# Mutational rounds on a 71-residue minibinder against GTP-dependent dephospho-CoA kinase

The target was GTP-dependent dephospho-CoA kinase from Candidatus Marsarchaeota; the sequence used may be one domain of it.

Target sequence: MPRLVWTLPLKLRPKLARPLDKVYSAHEFEKLISRVNPRRLVTVGDIVTASVIQKGIVPKIGIIDGKTKRERTDINLPFNLKKAKTWNPAGSISLDAIFTLRLLIFKKSPYILFIEGEEDLLTIPALILCPNGYTVCYGQPDMGVVCIKVNKNKRGLALSIFRQMEARLYE

Starting binder sequence: SLKEEEEEAKEDFKYYKKKMKKIYKKAKRIAKRGKKFSKKIDEKIFDELLKFRLDGNDEELIERILDILEQ

A model of the two together, with the target as the first chain:
Amino acid sequence: MPRLVWTLPLKLRPKLARPLDKVYSAHEFEKLISRVNPRRLVTVGDIVTASVIQKGIVPKIGIIDGKTKRERTDINLPFNLKKAKTWNPAGSISLDAIFTLRLLIFKKSPYILFIEGEEDLLTIPALILCPNGYTVCYGQPDMGVVCIKVNKNKRGLALSIFRQMEARLYE
Amino acid sequence: SLKEEEEEAKEDFKYYKKKMKKIYKKAKRIAKRGKKFSKKIDEKIFDELLKFRLDGNDEELIERILDILEQ
């Protein structure tokens, strides 16, 4: 059965190659996550998610790629994290991922969300769906970690990007 | 309890999966008529996502998408 997705037009790729907000160095990121409420923290990407879990911080939602090897002892032993799974194709945001994120945001317990596909663009629906006061963090390759405190302006930015994406049926 | 939260989560995922199937069946019918989504339906879905996220009532979003797809 075909599924509904929004795909990123090629013209938007350069804009999204830039960080969406402040880039935190490793030191700055450690200070930030020690001060944020973990119940209002969403991490997107295997490296940033593993990094906070290794520091003993359990994010409200940790979004990771199903293709990443999970050999870290801290993930498998000290945390009995609840797990969910959804599908999201490369270069896209699926309706499946949107509804799954929405559901997990309103659960009491934290979750690891495994993505069949690629999680890169899921920062966008996370910014749209999370209430004000949440923090969404993702890794920016070779630069550090981008952390975004959700507010009306940042949600508006994410919505403006999503509006420029193109709905398709994915076979 | 943890068991109760897991049972509630299973019921909620089952509900969303059922609603997702309805949405995809409607989307498939639309695509067959025109081979692709019309831009008007795409714009309506984006407008509802914007409206509902700003209003914070996420459960109504699913029903609004279904209404748009039933037109």

All structures and binding outcomes reported here were computed, not measured at the bench.

## Round 1: A27V

A27V yielded a binder predicted to grip the target just as firmly as the starting design, which was the first baseline. Residue 27 lies in the binder's first helix. The starting design had no reliably predicted placement on the target, so the contacts of Ala27 were unknown. In the variant, Val27 was modelled against the target's Pro2 and Leu169. A slightly larger nonpolar side chain suits such neighbors, but any gain was too small to show. The baseline was unchanged.

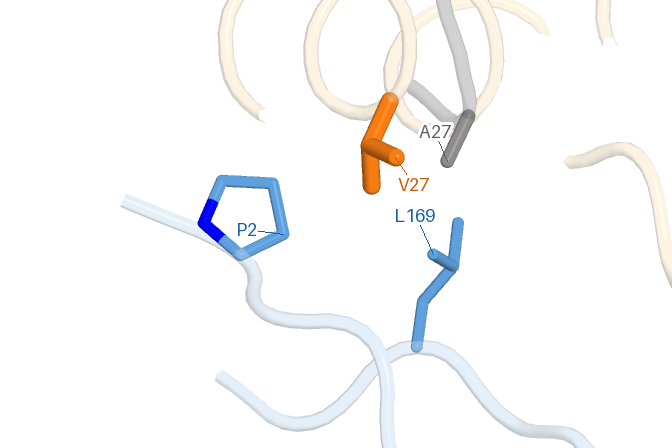
Close-up of A27V, with the old side chain in gray, the new one in orange and the target's Pro2 and Leu169 in blue. Throughout, dashed lines are the polar contacts of just the one model drawn; the text counts only contacts that most of the models share.

## Round 2: F13R

With F13R in place, the binder was predicted to bind the target more loosely than the baseline. This mutation replaced a large aromatic side chain in the first helix with a long, positively charged one. Neither version had a trustworthy modelled position, so no contact could be compared. The loss of a nonpolar side chain at residue 13 may have been the cause, though that is inferred from chemistry alone. Phe13 was kept.

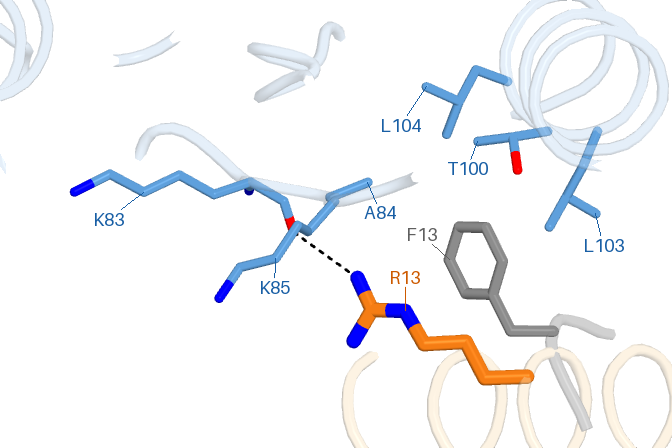
Close-up of F13R, with the target's Lys83, Ala84, Lys85, Thr100, Leu103 and Leu104.

## Round 3: A31K

Introducing A31K gave no predicted shift in binding. Residue 31 sits in a loop of the binder. The contacts of Ala31 were not known with any confidence, whereas Lys31 was modelled against the target's Leu169 and in a salt bridge with the target's Glu171. The opposite charges make that pairing sensible, but it brought no visible benefit, perhaps because it added little to the interface as a whole. The baseline kept Ala31.

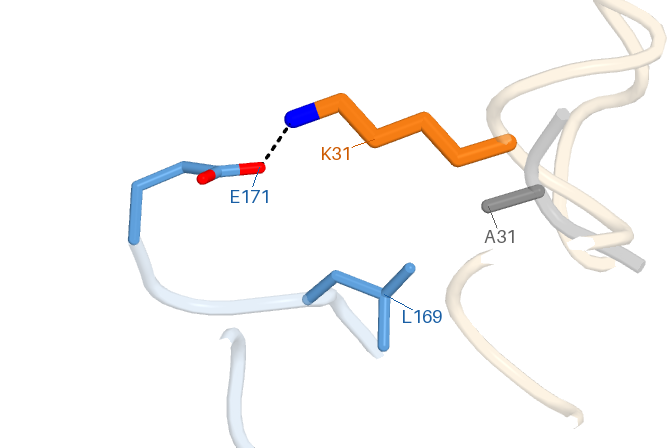
Close-up of A31K, with the target's Leu169 and Glu171.

## Round 4: D12E

D12E yielded a binder predicted to grip the target about as firmly as the baseline. The mutation lengthened an acidic side chain in the first helix without altering its charge. There was no dependable view of Asp12 beforehand; Glu12 was modelled touching the target's Leu103 and forming a salt bridge with the target's Lys107. The retained negative charge probably explains why little changed. Asp12 stayed in the baseline.

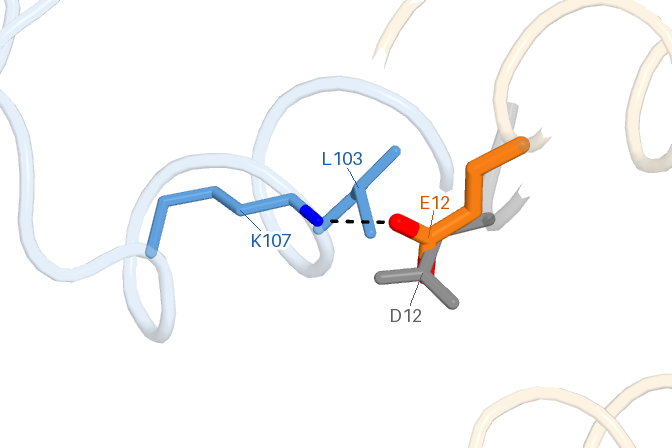
Close-up of D12E, with the target's Leu103 and Lys107.

## Round 5: I23R, K28E and I65V

Once I23R, K28E and I65V were made together, the binder was predicted to bind the target more loosely. The first two mutations lie in helix 1 and the third in helix 3. I23R put a positive charge where a nonpolar side chain had been, K28E reversed a charge, and I65V trimmed a nonpolar side chain slightly. No confident contacts were available before or after, so the decline could not be assigned to any one of them. None was carried forward.

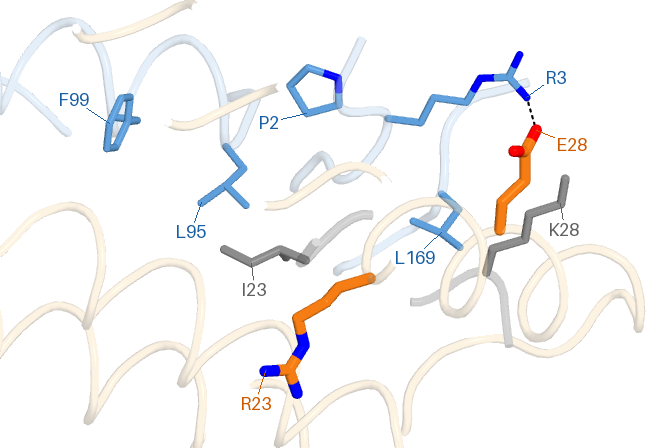
Close-up of K28E and I23R, with the target's Pro2, Arg3, Leu95, Phe99 and Leu169.

## Round 6: E5R, K21M and L50M

Introducing E5R, K21M and L50M together produced no predicted shift in binding. E5R reversed a charge and K21M removed one, both in the first helix; L50M exchanged one nonpolar side chain for another in the second. The contacts of all three residues remained uncertain in both versions. The set was therefore tolerated as a group, but opposing effects within it could have been hidden. The baseline retained Glu5, Lys21 and Leu50.

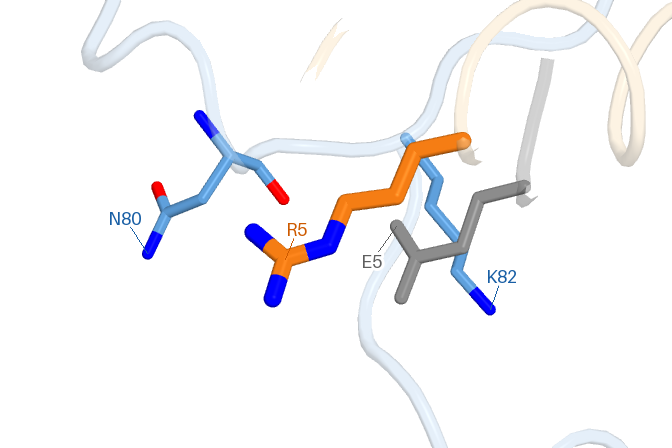
Close-up of E5R, with the old binder laid onto the new pose and the target's Asn80 and Lys82 shown.

## Round 7: L54K

L54K yielded a binder predicted to grip the target as firmly as the baseline did. Here a nonpolar side chain in the loop after helix 2 became a positively charged one. Without a reliable placement for either version, the contacts could not explain the result. It suggests only that the loop tolerated a considerable change in polarity at this residue. Leu54 was kept.

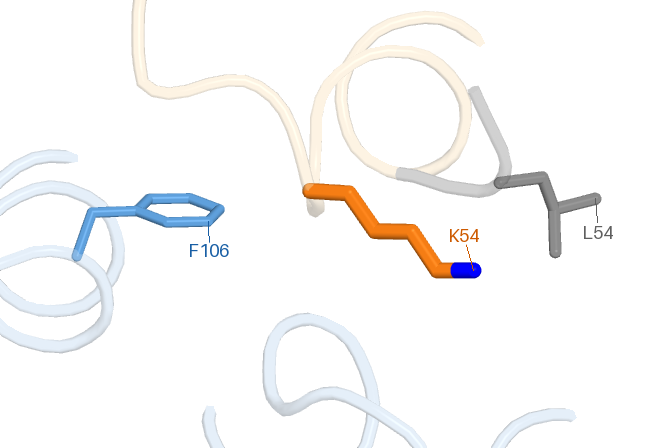
Close-up of L54K, with the old binder laid onto the new pose and the target's Phe106 shown.

## Round 8: L49D

With L49D in place, the binder was predicted to bind the target more loosely. The mutation put a negative charge in place of a nonpolar side chain in helix 2. The contacts were again unresolved on both sides of the comparison. A plausible reason is that residue 49 needed a nonpolar side chain, whether for the target or for the binder's own packing. The baseline kept Leu49.

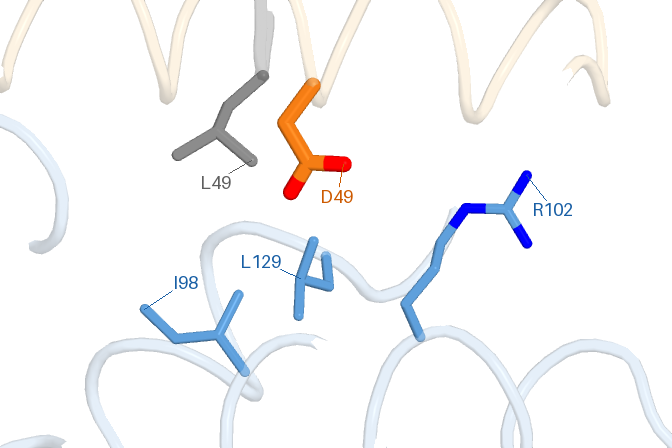
Close-up of L49D, with the old binder laid onto the new pose and the target's Ile98, Arg102 and Leu129 shown.

## Round 9: I23A, Y24E and D47E

Introducing I23A, Y24E and D47E gave a predicted decline in binding. I23A cut back a nonpolar side chain and Y24E replaced an aromatic one with an acid, both in helix 1. D47E, in helix 2, only lengthened an acid. No contacts were confidently modelled, and the three effects could not be separated. The loss of nonpolar and aromatic surface in helix 1 may have contributed. All three original residues were retained.

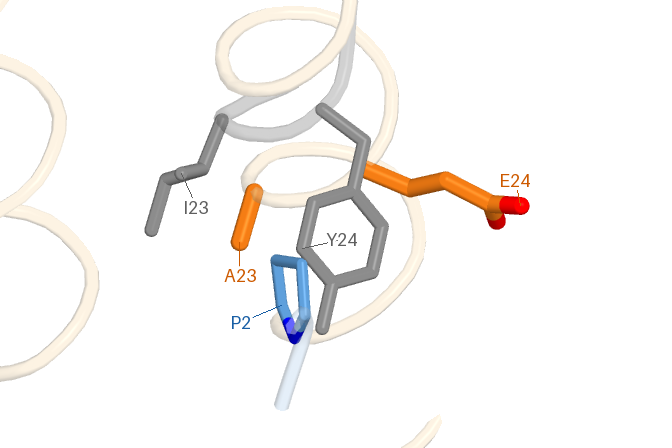
Close-up of Y24E and I23A, with the old binder laid onto the new pose and the target's Pro2 shown.

## Round 10: F46I

F46I yielded a binder predicted to grip the target far more firmly than the baseline. This single mutation in helix 2 replaced an aromatic side chain with a smaller, still nonpolar one. The placement of Phe46 had been unclear; Ile46 was confidently modelled against the target's Trp6, Phe162 and Arg163. The smaller side chain may have fitted better among these bulky residues. Ile46 was carried forward, and this variant became the new baseline.

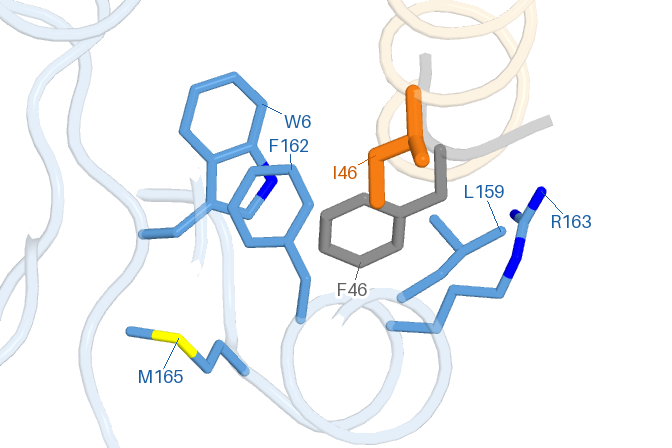
Close-up of F46I, with the target's Trp6, Leu159, Phe162, Arg163 and Met165.

## Round 11: L49I

With L49I in place, the binder was predicted to bind the target more loosely than the new baseline. Leu49 had been modelled against the target's Ile98, and Ile49 touched the same residue. The two side chains are equally nonpolar and nearly equal in size, so the listed contacts did not account for the loss. Leu49 remained in the baseline.

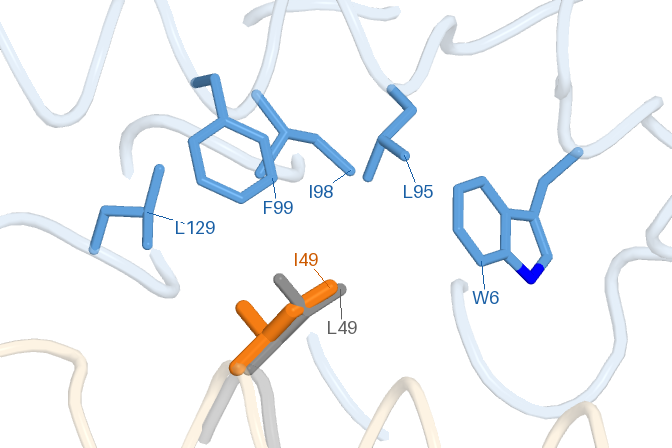
Close-up of L49I, with the target's Trp6, Leu95, Ile98, Phe99 and Leu129.

## Round 12: K3F, L50V and G56R

Introducing K3F, L50V and G56R together gave a predicted improvement in binding. Residue 3, near the start of helix 1, had no consistent contact with the target as either Lys or Phe. In helix 2, Val50 kept the contact that Leu50 had made with the target's Leu159. In the loop before helix 3, Gly56 had only grazed the target's Phe106, while Arg56 lay firmly against it. That longer side chain offered the clearest new contact, but no variant tested the three mutations apart. All three were carried forward into the new baseline.

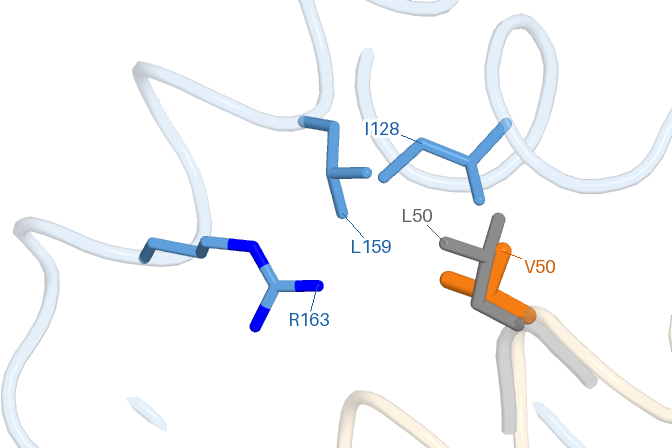
Close-up of L50V, with the target's Ile128, Leu159 and Arg163.

## Round 13: F13L, Y16I and E43D

F13L, Y16I and E43D together yielded a binder predicted to grip the target about as firmly as the baseline. In helix 1, Phe13 had touched the target's Ala84, Leu103 and Leu104; Leu13 met Thr100 and Leu103 instead. Ile16 kept the contacts of Tyr16 with the target's Phe99 and Leu103. In helix 2, Asp43 gained a salt bridge with the target's Arg163, which Glu43 had scarcely touched. Elsewhere, the binder's Lys39 lost a hydrogen bond to the backbone of the target's Met165. Gains and losses may have offset one another. The baseline did not change.

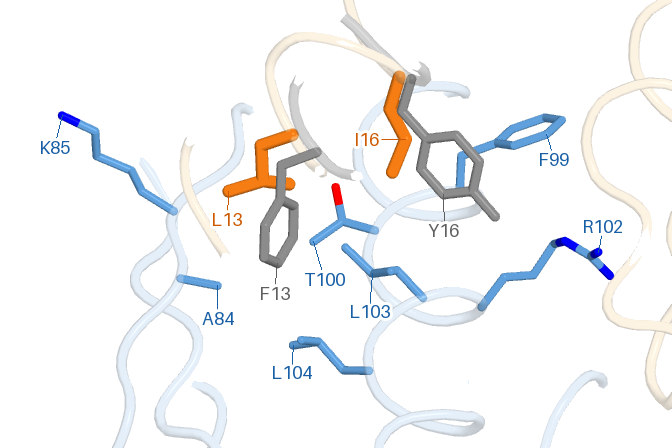
Close-up of F13L and Y16I, with the target's Ala84, Lys85, Phe99, Thr100, Arg102, Leu103 and Leu104.

## Round 14: E5K, I46R and L61Y

Once E5K, I46R and L61Y were introduced, the binder was predicted to bind the target far more loosely. Glu5 had hydrogen-bonded to the target's Ser109, and Lys5 made no lasting contact. Arg46 still lay against the target's Trp6, Phe162 and Arg163, and added hydrogen bonds to the backbone of Phe162, Arg163 and Met165. Tyr61, in helix 3, kept the contact of Leu61 with the target's Phe99 but lost the one with Arg102. The positive charge of Arg46 beside the target's Arg163 may have outweighed its new hydrogen bonds, but the three mutations were not separated. None was kept.

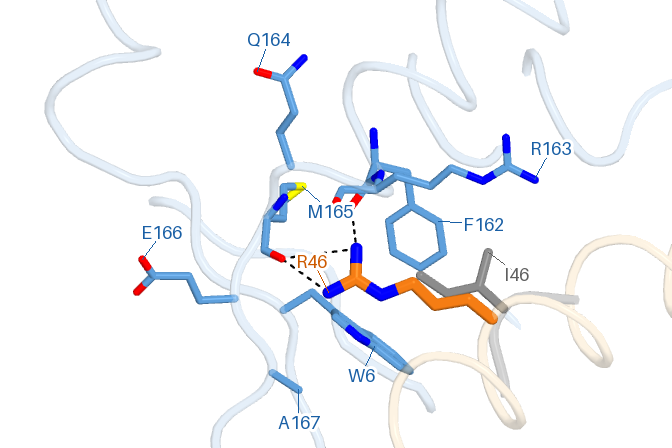
Close-up of I46R, with the target's Trp6, Phe162, Arg163, Gln164, Met165, Glu166 and Ala167.

## Round 15: D58P

Introducing D58P gave a large predicted decline in binding. Asp58, in helix 3, had formed a salt bridge with the target's Arg102. Pro58 carries no charge to replace it, and only skimmed the target's Phe99 and Leu103. The binder's Tyr16 also lost its contact with the target's Phe99, and Lys39 its hydrogen bond to the backbone of Met165. Loss of the charge pair was the likeliest reason, since this was the only mutation made. Asp58 stayed.

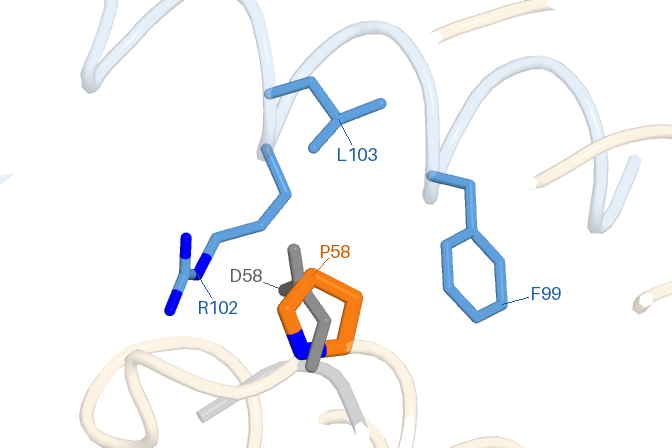
Close-up of D58P, with the target's Phe99, Arg102 and Leu103.

## The best design

The strongest predicted binder was the baseline set in round 12, carrying F46I, K3F, L50V and G56R. It was predicted to bind far better than the starting design.

Final binder sequence: SLFEEEEEAKEDFKYYKKKMKKIYKKAKRIAKRGKKFSKKIDEKIIDELVKFRLDRNDEELIERILDILEQ

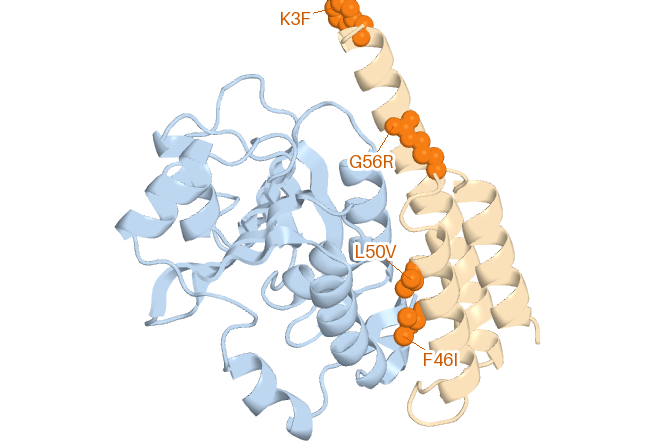
The whole final complex, with the target in pale blue, the binder in pale orange and the side chains that differ from the start as orange spheres.

## What this target wants from a binder

The predictions favored a largely nonpolar interface framed by well-placed charges. Residue 46 faced the target's Trp6, Phe162 and Arg163, and favored a compact nonpolar side chain: Ile far outperformed Phe, while Arg appeared only in a much weaker combination. Residue 49, modelled against the target's Leu95, Ile98 and Phe99, favored Leu over both Asp and Ile.

In helix 1, residue 13 disfavored Arg but accepted Leu, at least alongside other changes. It is best kept nonpolar. Ile23 and Tyr24 also touched the target's Leu95, and sets of mutations that altered them were predicted to be weaker, though neither residue was tested alone.

Acids were favored where the target offered positive charge. Asp58 paired with the target's Arg102, and its replacement by Pro was costly. At residue 12, facing the target's Lys107, Asp and Glu served about equally well. Arg56 against the target's Phe106 was promising but unproven on its own.

Residues 27, 31 and 54 tolerated the single changes tried, so they offered little leverage. The predictions advise most strongly against charge at residue 49, a positive charge at residue 13 and the loss of Asp58. They also urge caution over a positive charge at residue 46.